The site on this transmembrane protein from Aliidongia poses a mixed chemical problem. It offers an exposed strand whose backbone can take hydrogen bonds, a small hydrophobic patch, and a rim of mostly acidic side chains. A binder has to cover the patch while satisfying the polar groups around it. All the structures and outcomes described here are predictions from models, and none has been checked by experiment.

Target sequence: MPPTSLVEDTHWGVRVMKASILLPALALVAGPARAELISCPDQLAVEERVVQMPDGWQSFQNQAEHPLAGVSLFEGLPSEQATLVPDSSRKQGKRIITSRITSWNLPTSREGYWLACLYGGTGMVVARKLPDGVKSCRVESDATTDPPSPVRIECR

Starting minibinder: MKPEEIKDLTLEDLKELGVYSVDEDGQPYVRINYDGIAKAVKIKAGTEEEFVKKAKEVMARYLQ

This is the structural model for those sequences.
Amino acid sequence: MPPTSLVEDTHWGVRVMKASILLPALALVAGPARAELISCPDQLAVEERVVQMPDGWQSFQNQAEHPLAGVSLFEGLPSEQATLVPDSSRKQGKRIITSRITSWNLPTSREGYWLACLYGGTGMVVARKLPDGVKSCRVESDATTDPPSPVRIECR
Amino acid sequence: MKPEEIKDLTLEDLKELGVYSVDEDGQPYVRINYDGIAKAVKIKAGTEEEFVKKAKEVMARYLQ
């Protein structure tokens, strides 16, 4: 029962050939949902504008492209600015510190959680709502940069 | 604590309950302990009144 088009759905719903209307959505369940990998864009291009220009001043945008600089988790919408403190944040490396691992435990909240990508030199963030039922997130960042740059984000 | 008990809390009440703190950078946060799970939430707000309002909303979201 492939989920492709409607044609010749002969092996499903056996009782009705010409009214094979149902497509099995079950085969479209994402594969194993053990951990979701999330990729932040490496850069964010923004256009910034002064909303109210003071008399006698002009504005100029010195930097339109901004590098990825971090990850934050919010309880509720990022605009509400309720930021979770990580439950763990520690350096990792065999002989030389090369990464930092940051993690959060995510108890159930009525509003859920949003993961936000943070960018250097701008207050603009991009964010996505985590699926209901996510219990934890872990961010690995390259500790050889300043600030450490996120390289791997896993939630669940 | 029940959700209806939260709505009238003041900043002083939060301090007396031990759920209000300030981190080393001066950022205020609340500590929530629900069903054995502790969570610290930083709340950025422009005024003390706004902080308290948001803190109470966040606290209530965990008390279900």

The binder's third strand pairs with the target, A40 and K42 making backbone hydrogen bonds to target V85 and T83, and K44 continuing the pairing with target Q81. The binder's last helix and tail reach target E75 and the loop from P107 to E111. Each trial modifies the template, the best design so far.

## Trial 1: K39N/I43Q

With K39N/I43Q, computed binding goes down sharply, and no reliable complex emerges. In the template, K39 lies against target L84 and P107, forms a salt bridge with D87 and hydrogen-bonds to the N105 backbone. Asparagine is short and uncharged, while glutamine makes position 43 polar where it grazes target Q81 and A82. Either change could be responsible.

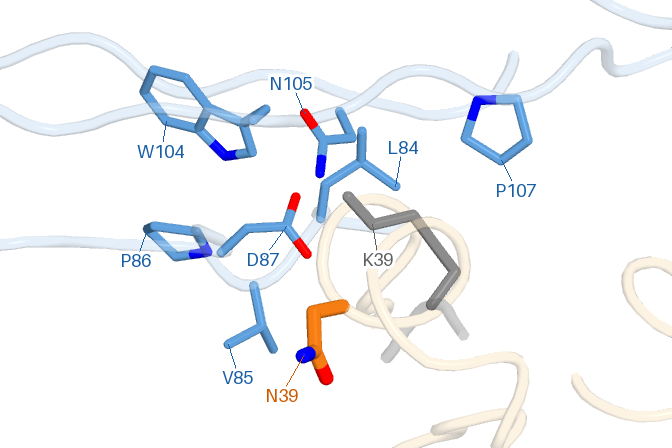
K39N near target L84, D87, N105 and P107, with the old side chain gray, the new one orange and target residues blue. In every panel, a dashed line is a polar contact in that particular model; some don't hold up in repeat predictions, and the text doesn't count them.

## Trial 2: V58I/Q64M

V58I/Q64M leaves predicted binding essentially unchanged. Isoleucine brushes target E75 and A82 just as valine does, so there appears to be room for an extra carbon. Methionine gives up the contact Q64 makes with target R110, suggesting that the terminal residue contributes little. The template stays.

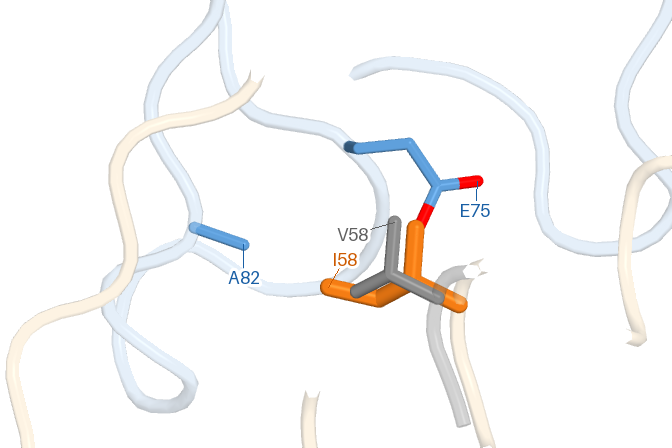
V58I beside target E75 and A82.

## Trial 3: A38L/R61L

A38L/R61L is a far poorer predicted binder, with no dependable pose. Binder R61 forms a salt bridge with target E75, rests against E111 and makes a backbone hydrogen bond with R110. Leucine cannot supply the charge, a plausible cost on this acidic surface, though added bulk at position 38, near target D87, may also matter.

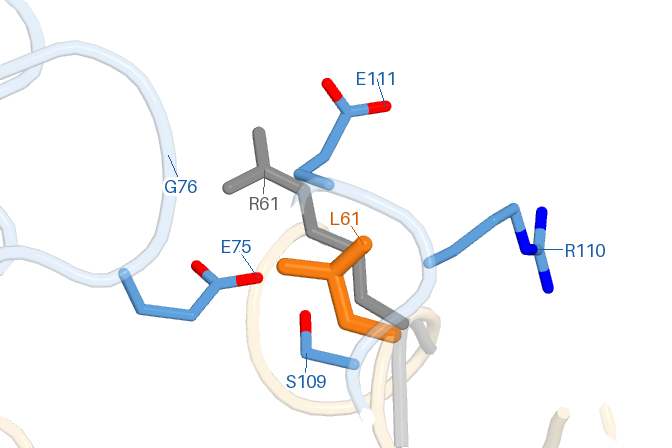
R61L with target E75, R110 and E111.

## Trial 4: G26D/K44P

The modelled interaction gets much weaker with G26D/K44P, and the binder's placement becomes uncertain. K44 hydrogen-bonds to target Q81, backbone to backbone. Proline has no amide hydrogen and restricts the chain's geometry, so it may disrupt the end of the pairing. G26 has no steady target contact, but replacing a glycine could strain the binder's fold.

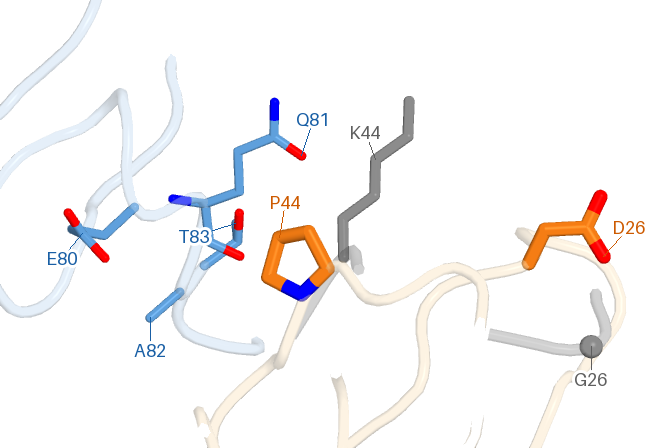
K44P and G26D, with target residues E80 to T83.

## Trial 5: Q27K/E57K

Predicted affinity increases with Q27K/E57K, which becomes the template. Position 27 makes no lasting target contact before or after. Position 57, previously also out of contact, now just reaches target E80. Swapping a negative charge for a positive one near that glutamate probably helps, although the effect cannot be separated from Q27K.

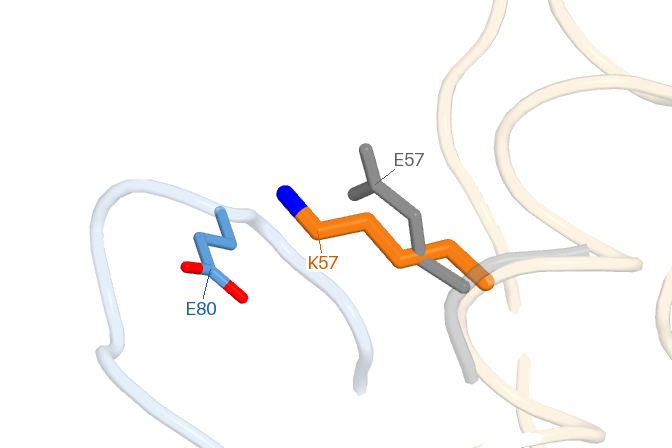
E57K and target E80.

## Trial 6: V41A/A60L

For V41A/A60L, predicted binding is greatly reduced and no convincing pose remains. Binder V41 sits on target A82 in the middle of the paired strand. Alanine would fill less of that space and favors strand geometry less. A60 only skims target R110, so its contacts say little about what leucine does there.

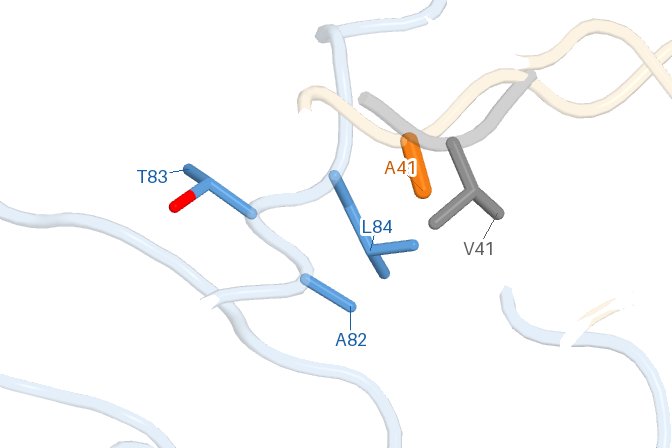
V41A opposite target A82, T83 and L84.

## Trial 7: V41D/V58A

V41D/V58A sends computed binding far down, leaving the complex poorly defined. Binder residues 41 and 58 both approach target A82, the first firmly and the second lightly. Putting a carboxylate in that nonpolar contact while shrinking the other valine probably spoils the packing, and may unsettle the binder itself.

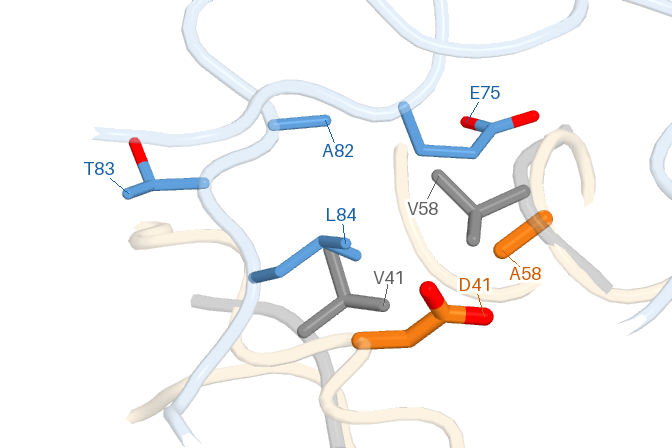
V41D and V58A with target E75, A82, T83 and L84.

## Trial 8: K39Y/V41L

Predicted affinity decreases steeply with K39Y/V41L, and the model finds no trustworthy arrangement. Tyrosine cannot reproduce the salt bridge to target D87 and brings a rigid ring to the patch at L84 and P107. Leucine keeps position 41 hydrophobic but changes its size and branching, so shape may matter against target A82.

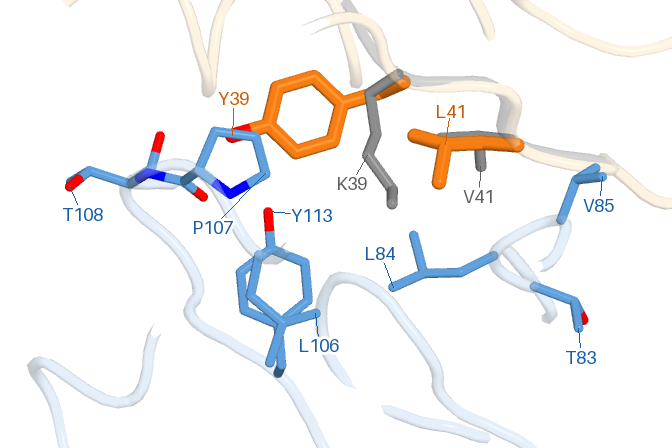
K39Y and V41L with target L84, V85, P107 and Y113.

## Trial 9: V41A/Y62I

V41A/Y62I makes a much poorer predicted binder, without a well-defined pose. Besides trimming the contact with target A82, it removes binder Y62, which lies against target E75 and S109 and hydrogen-bonds to Y113. Isoleucine has neither the flat ring nor the hydroxyl. Since V41A also features in trial 6, the tyrosine's share is uncertain.

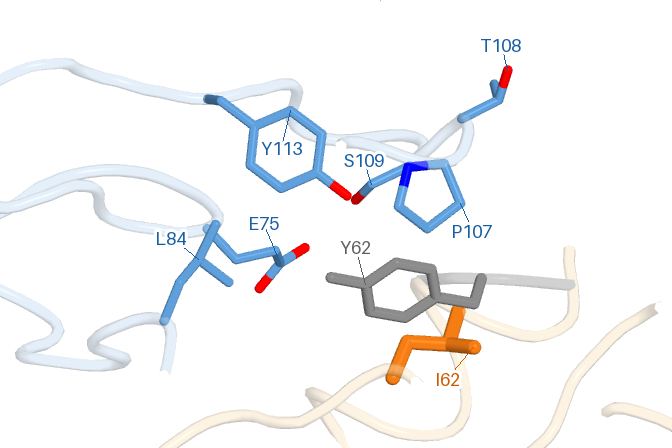
Y62I among target E75, P107, S109 and Y113.

## Trial 10: K39L/A40E

Computed binding holds about level with K39L/A40E, and the template is kept. Leucine loses the salt bridge to target D87 and the hydrogen bond to N105, but still covers L84 and P107 and adds Y113. E40 preserves the backbone bond and packing with target V85. Nearby, binder Y34 gains contact with target P107, and binder I37 with target N105 and L106.

The charge at position 39 is therefore dispensable in this setting, perhaps because extra packing compensates. An aliphatic surface of suitable size may be what lysine and leucine share and asparagine and tyrosine lack.

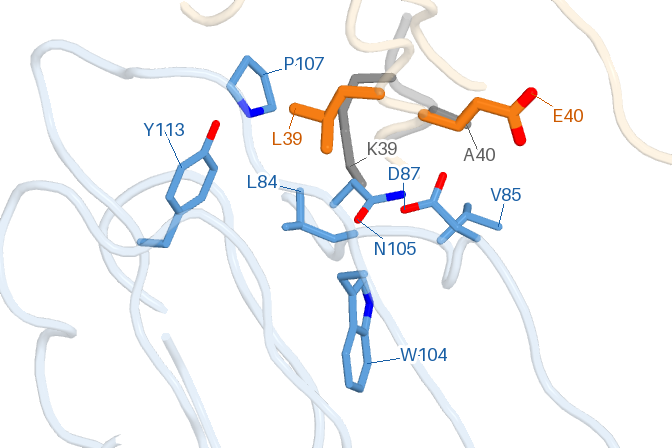
K39L and A40E with target L84, V85, D87, P107 and Y113.

## Trial 11: Y34K/L63P

The modelled interaction gets stronger with Y34K/L63P, and both changes are carried forward. K34 lies against target P107, where the template's tyrosine has no steady contact, and P63 settles onto target R110, which leucine only grazes. Binder D35 also engages, touching target P107 and hydrogen-bonding to the backbone and side chain of T108. The gain plausibly reflects a closer hold on this loop, with proline perhaps stiffening the binder's tail.

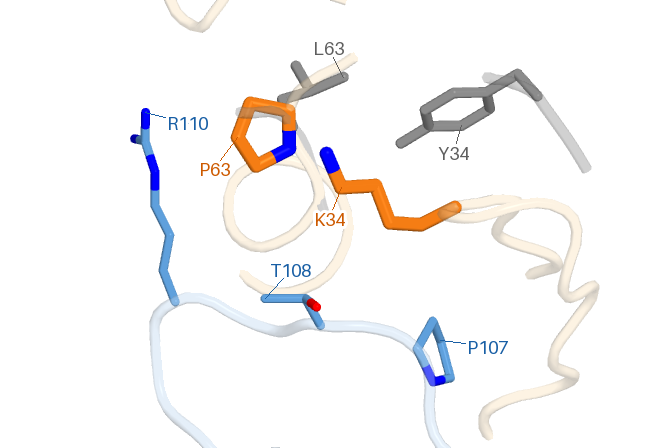
L63P and Y34K with target P107, T108 and R110.

## Trial 12: I37F/I43Q

With I37F/I43Q, predicted binding is severely reduced and the docking becomes unreliable. In this template, I37 rests on target N105 and P107, and I43 on target A82. Phenylalanine may be too bulky for the first contact and glutamine too polar for the second. I43Q also accompanies the loss in trial 1, but is never tested alone.

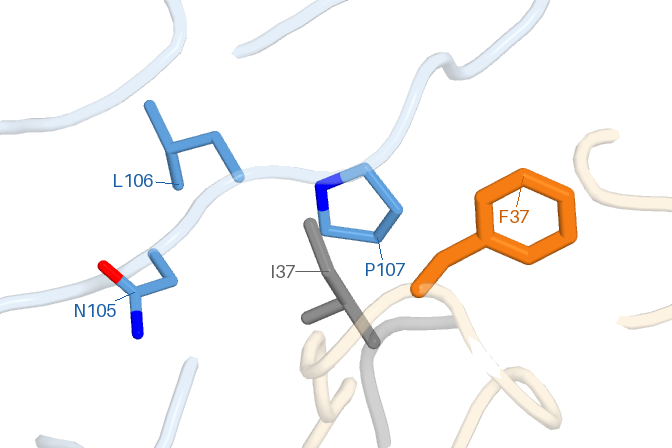
I37F next to target N105, L106 and P107.

## Trial 13: A40V/Y62S

A40V/Y62S brings a large fall in predicted affinity, with no credible pose. Binder Y62 now spans target E75, P107, T108, S109 and Y113, hydrogen-bonding to the last. Serine keeps a hydroxyl but lacks the reach and surface. That seems the likelier cause, as position 40 accepts glutamate in trial 10, though a branched valine could crowd target V85.

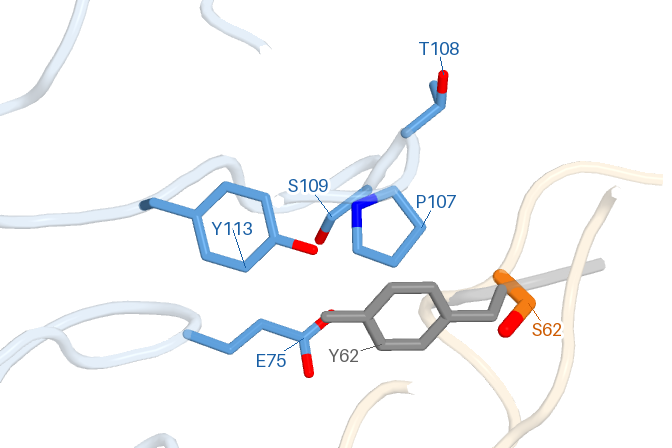
Y62S with target E75, P107, T108, S109 and Y113.

## Trial 14: A40S/V58G

Computed binding drops a long way with A40S/V58G, and the complex is no longer confidently placed. Serine should still allow backbone pairing with target V85. V58 barely reaches target E75 and A82, so those contacts hardly explain the loss. Glycine may instead weaken the binder's helix and its packing, consistent with isoleucine being tolerated here and alanine appearing in a much weaker design.

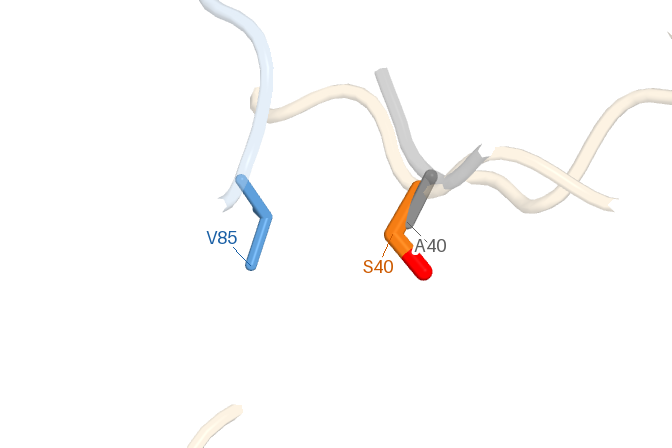
A40S beside target V85.

## Trial 15: I32L/A60K

The modelled interaction is far weaker with I32L/A60K, although a pose survives. L32 loses the isoleucine's faint contact with target P107, while K60 skims target R110 as alanine does. Binder D35 loses both its packing on target P107 and its hydrogen bonds to T108. A shift around position 32, or repulsion between K60 and target R110, could loosen the hold on that loop.

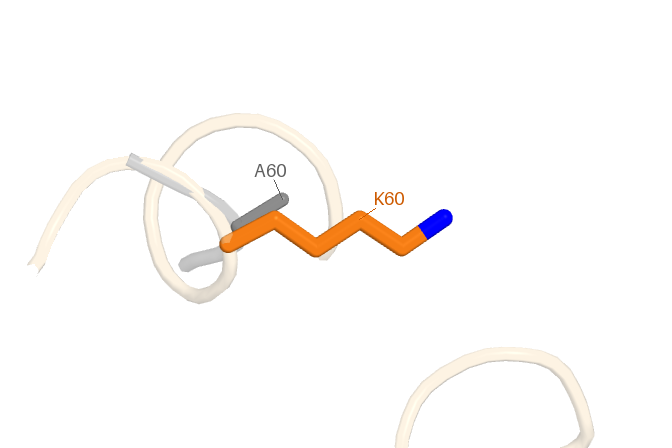
A60K, with no target residue close enough to be drawn.

## Trial 16: V30I/K44Q

V30I/K44Q is a better predicted binder and becomes the template. Q44 keeps the backbone bond and packing with target Q81, so lysine is not required there. Position 30 has no steady target contact with either side chain, yet binder V58 now presses on target E75. Isoleucine may adjust the binder's internal packing, but the contacts do not establish why the pair helps.

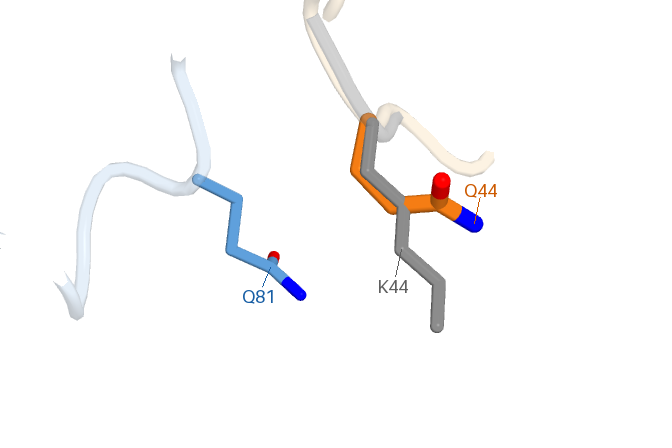
K44Q alongside target Q81.

## What the target wants

The best design overall carries Q27K/V30I/Y34K/K44Q/E57K/L63P. Its predicted affinity is far higher than that of the starting design, and its interface is modelled with confidence.

Final sequence: MKPEEIKDLTLEDLKELGVYSVDEDGKPYIRINKDGIAKAVKIQAGTEEEFVKKAKKVMARYPQ

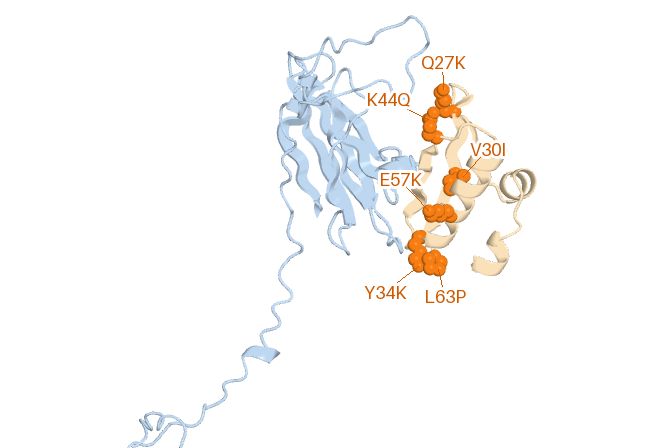
The final complex, with the target pale blue, the binder pale orange and side chains that differ from the start as orange spheres.

The predictions favor an intact edge on the binder, with positions 40, 42 and 44 pairing with the backbone of target V85, T83 and Q81. Alanine or glutamate can serve at 40, and lysine or glutamine at 44. Branched hydrophobic side chains suit the packing: binder I37 on target N105 and P107, and binder V41 and I43 on target A82. Position 39 appears to need aliphatic reach toward target P107, from lysine or leucine.

At the acidic rim, the models favor positive charge: in the final complex, binder K57 forms a salt bridge with target E80, and binder R61 with both E75 and E80. Binder position 58 takes valine or isoleucine against target E75. The target loop is held by binder K34 on P107, D35 hydrogen-bonding to T108, P63 on R110, and the ring of Y62, whose hydroxyl can bond to target E75 and Y113.

Because all changes come in pairs, individual warnings are provisional. The predictions argue against replacing binder V41, R61 or Y62, shrinking 58, enlarging 60, or introducing an aromatic ring at 37 or 39, a polar side chain at 43, or proline at 44.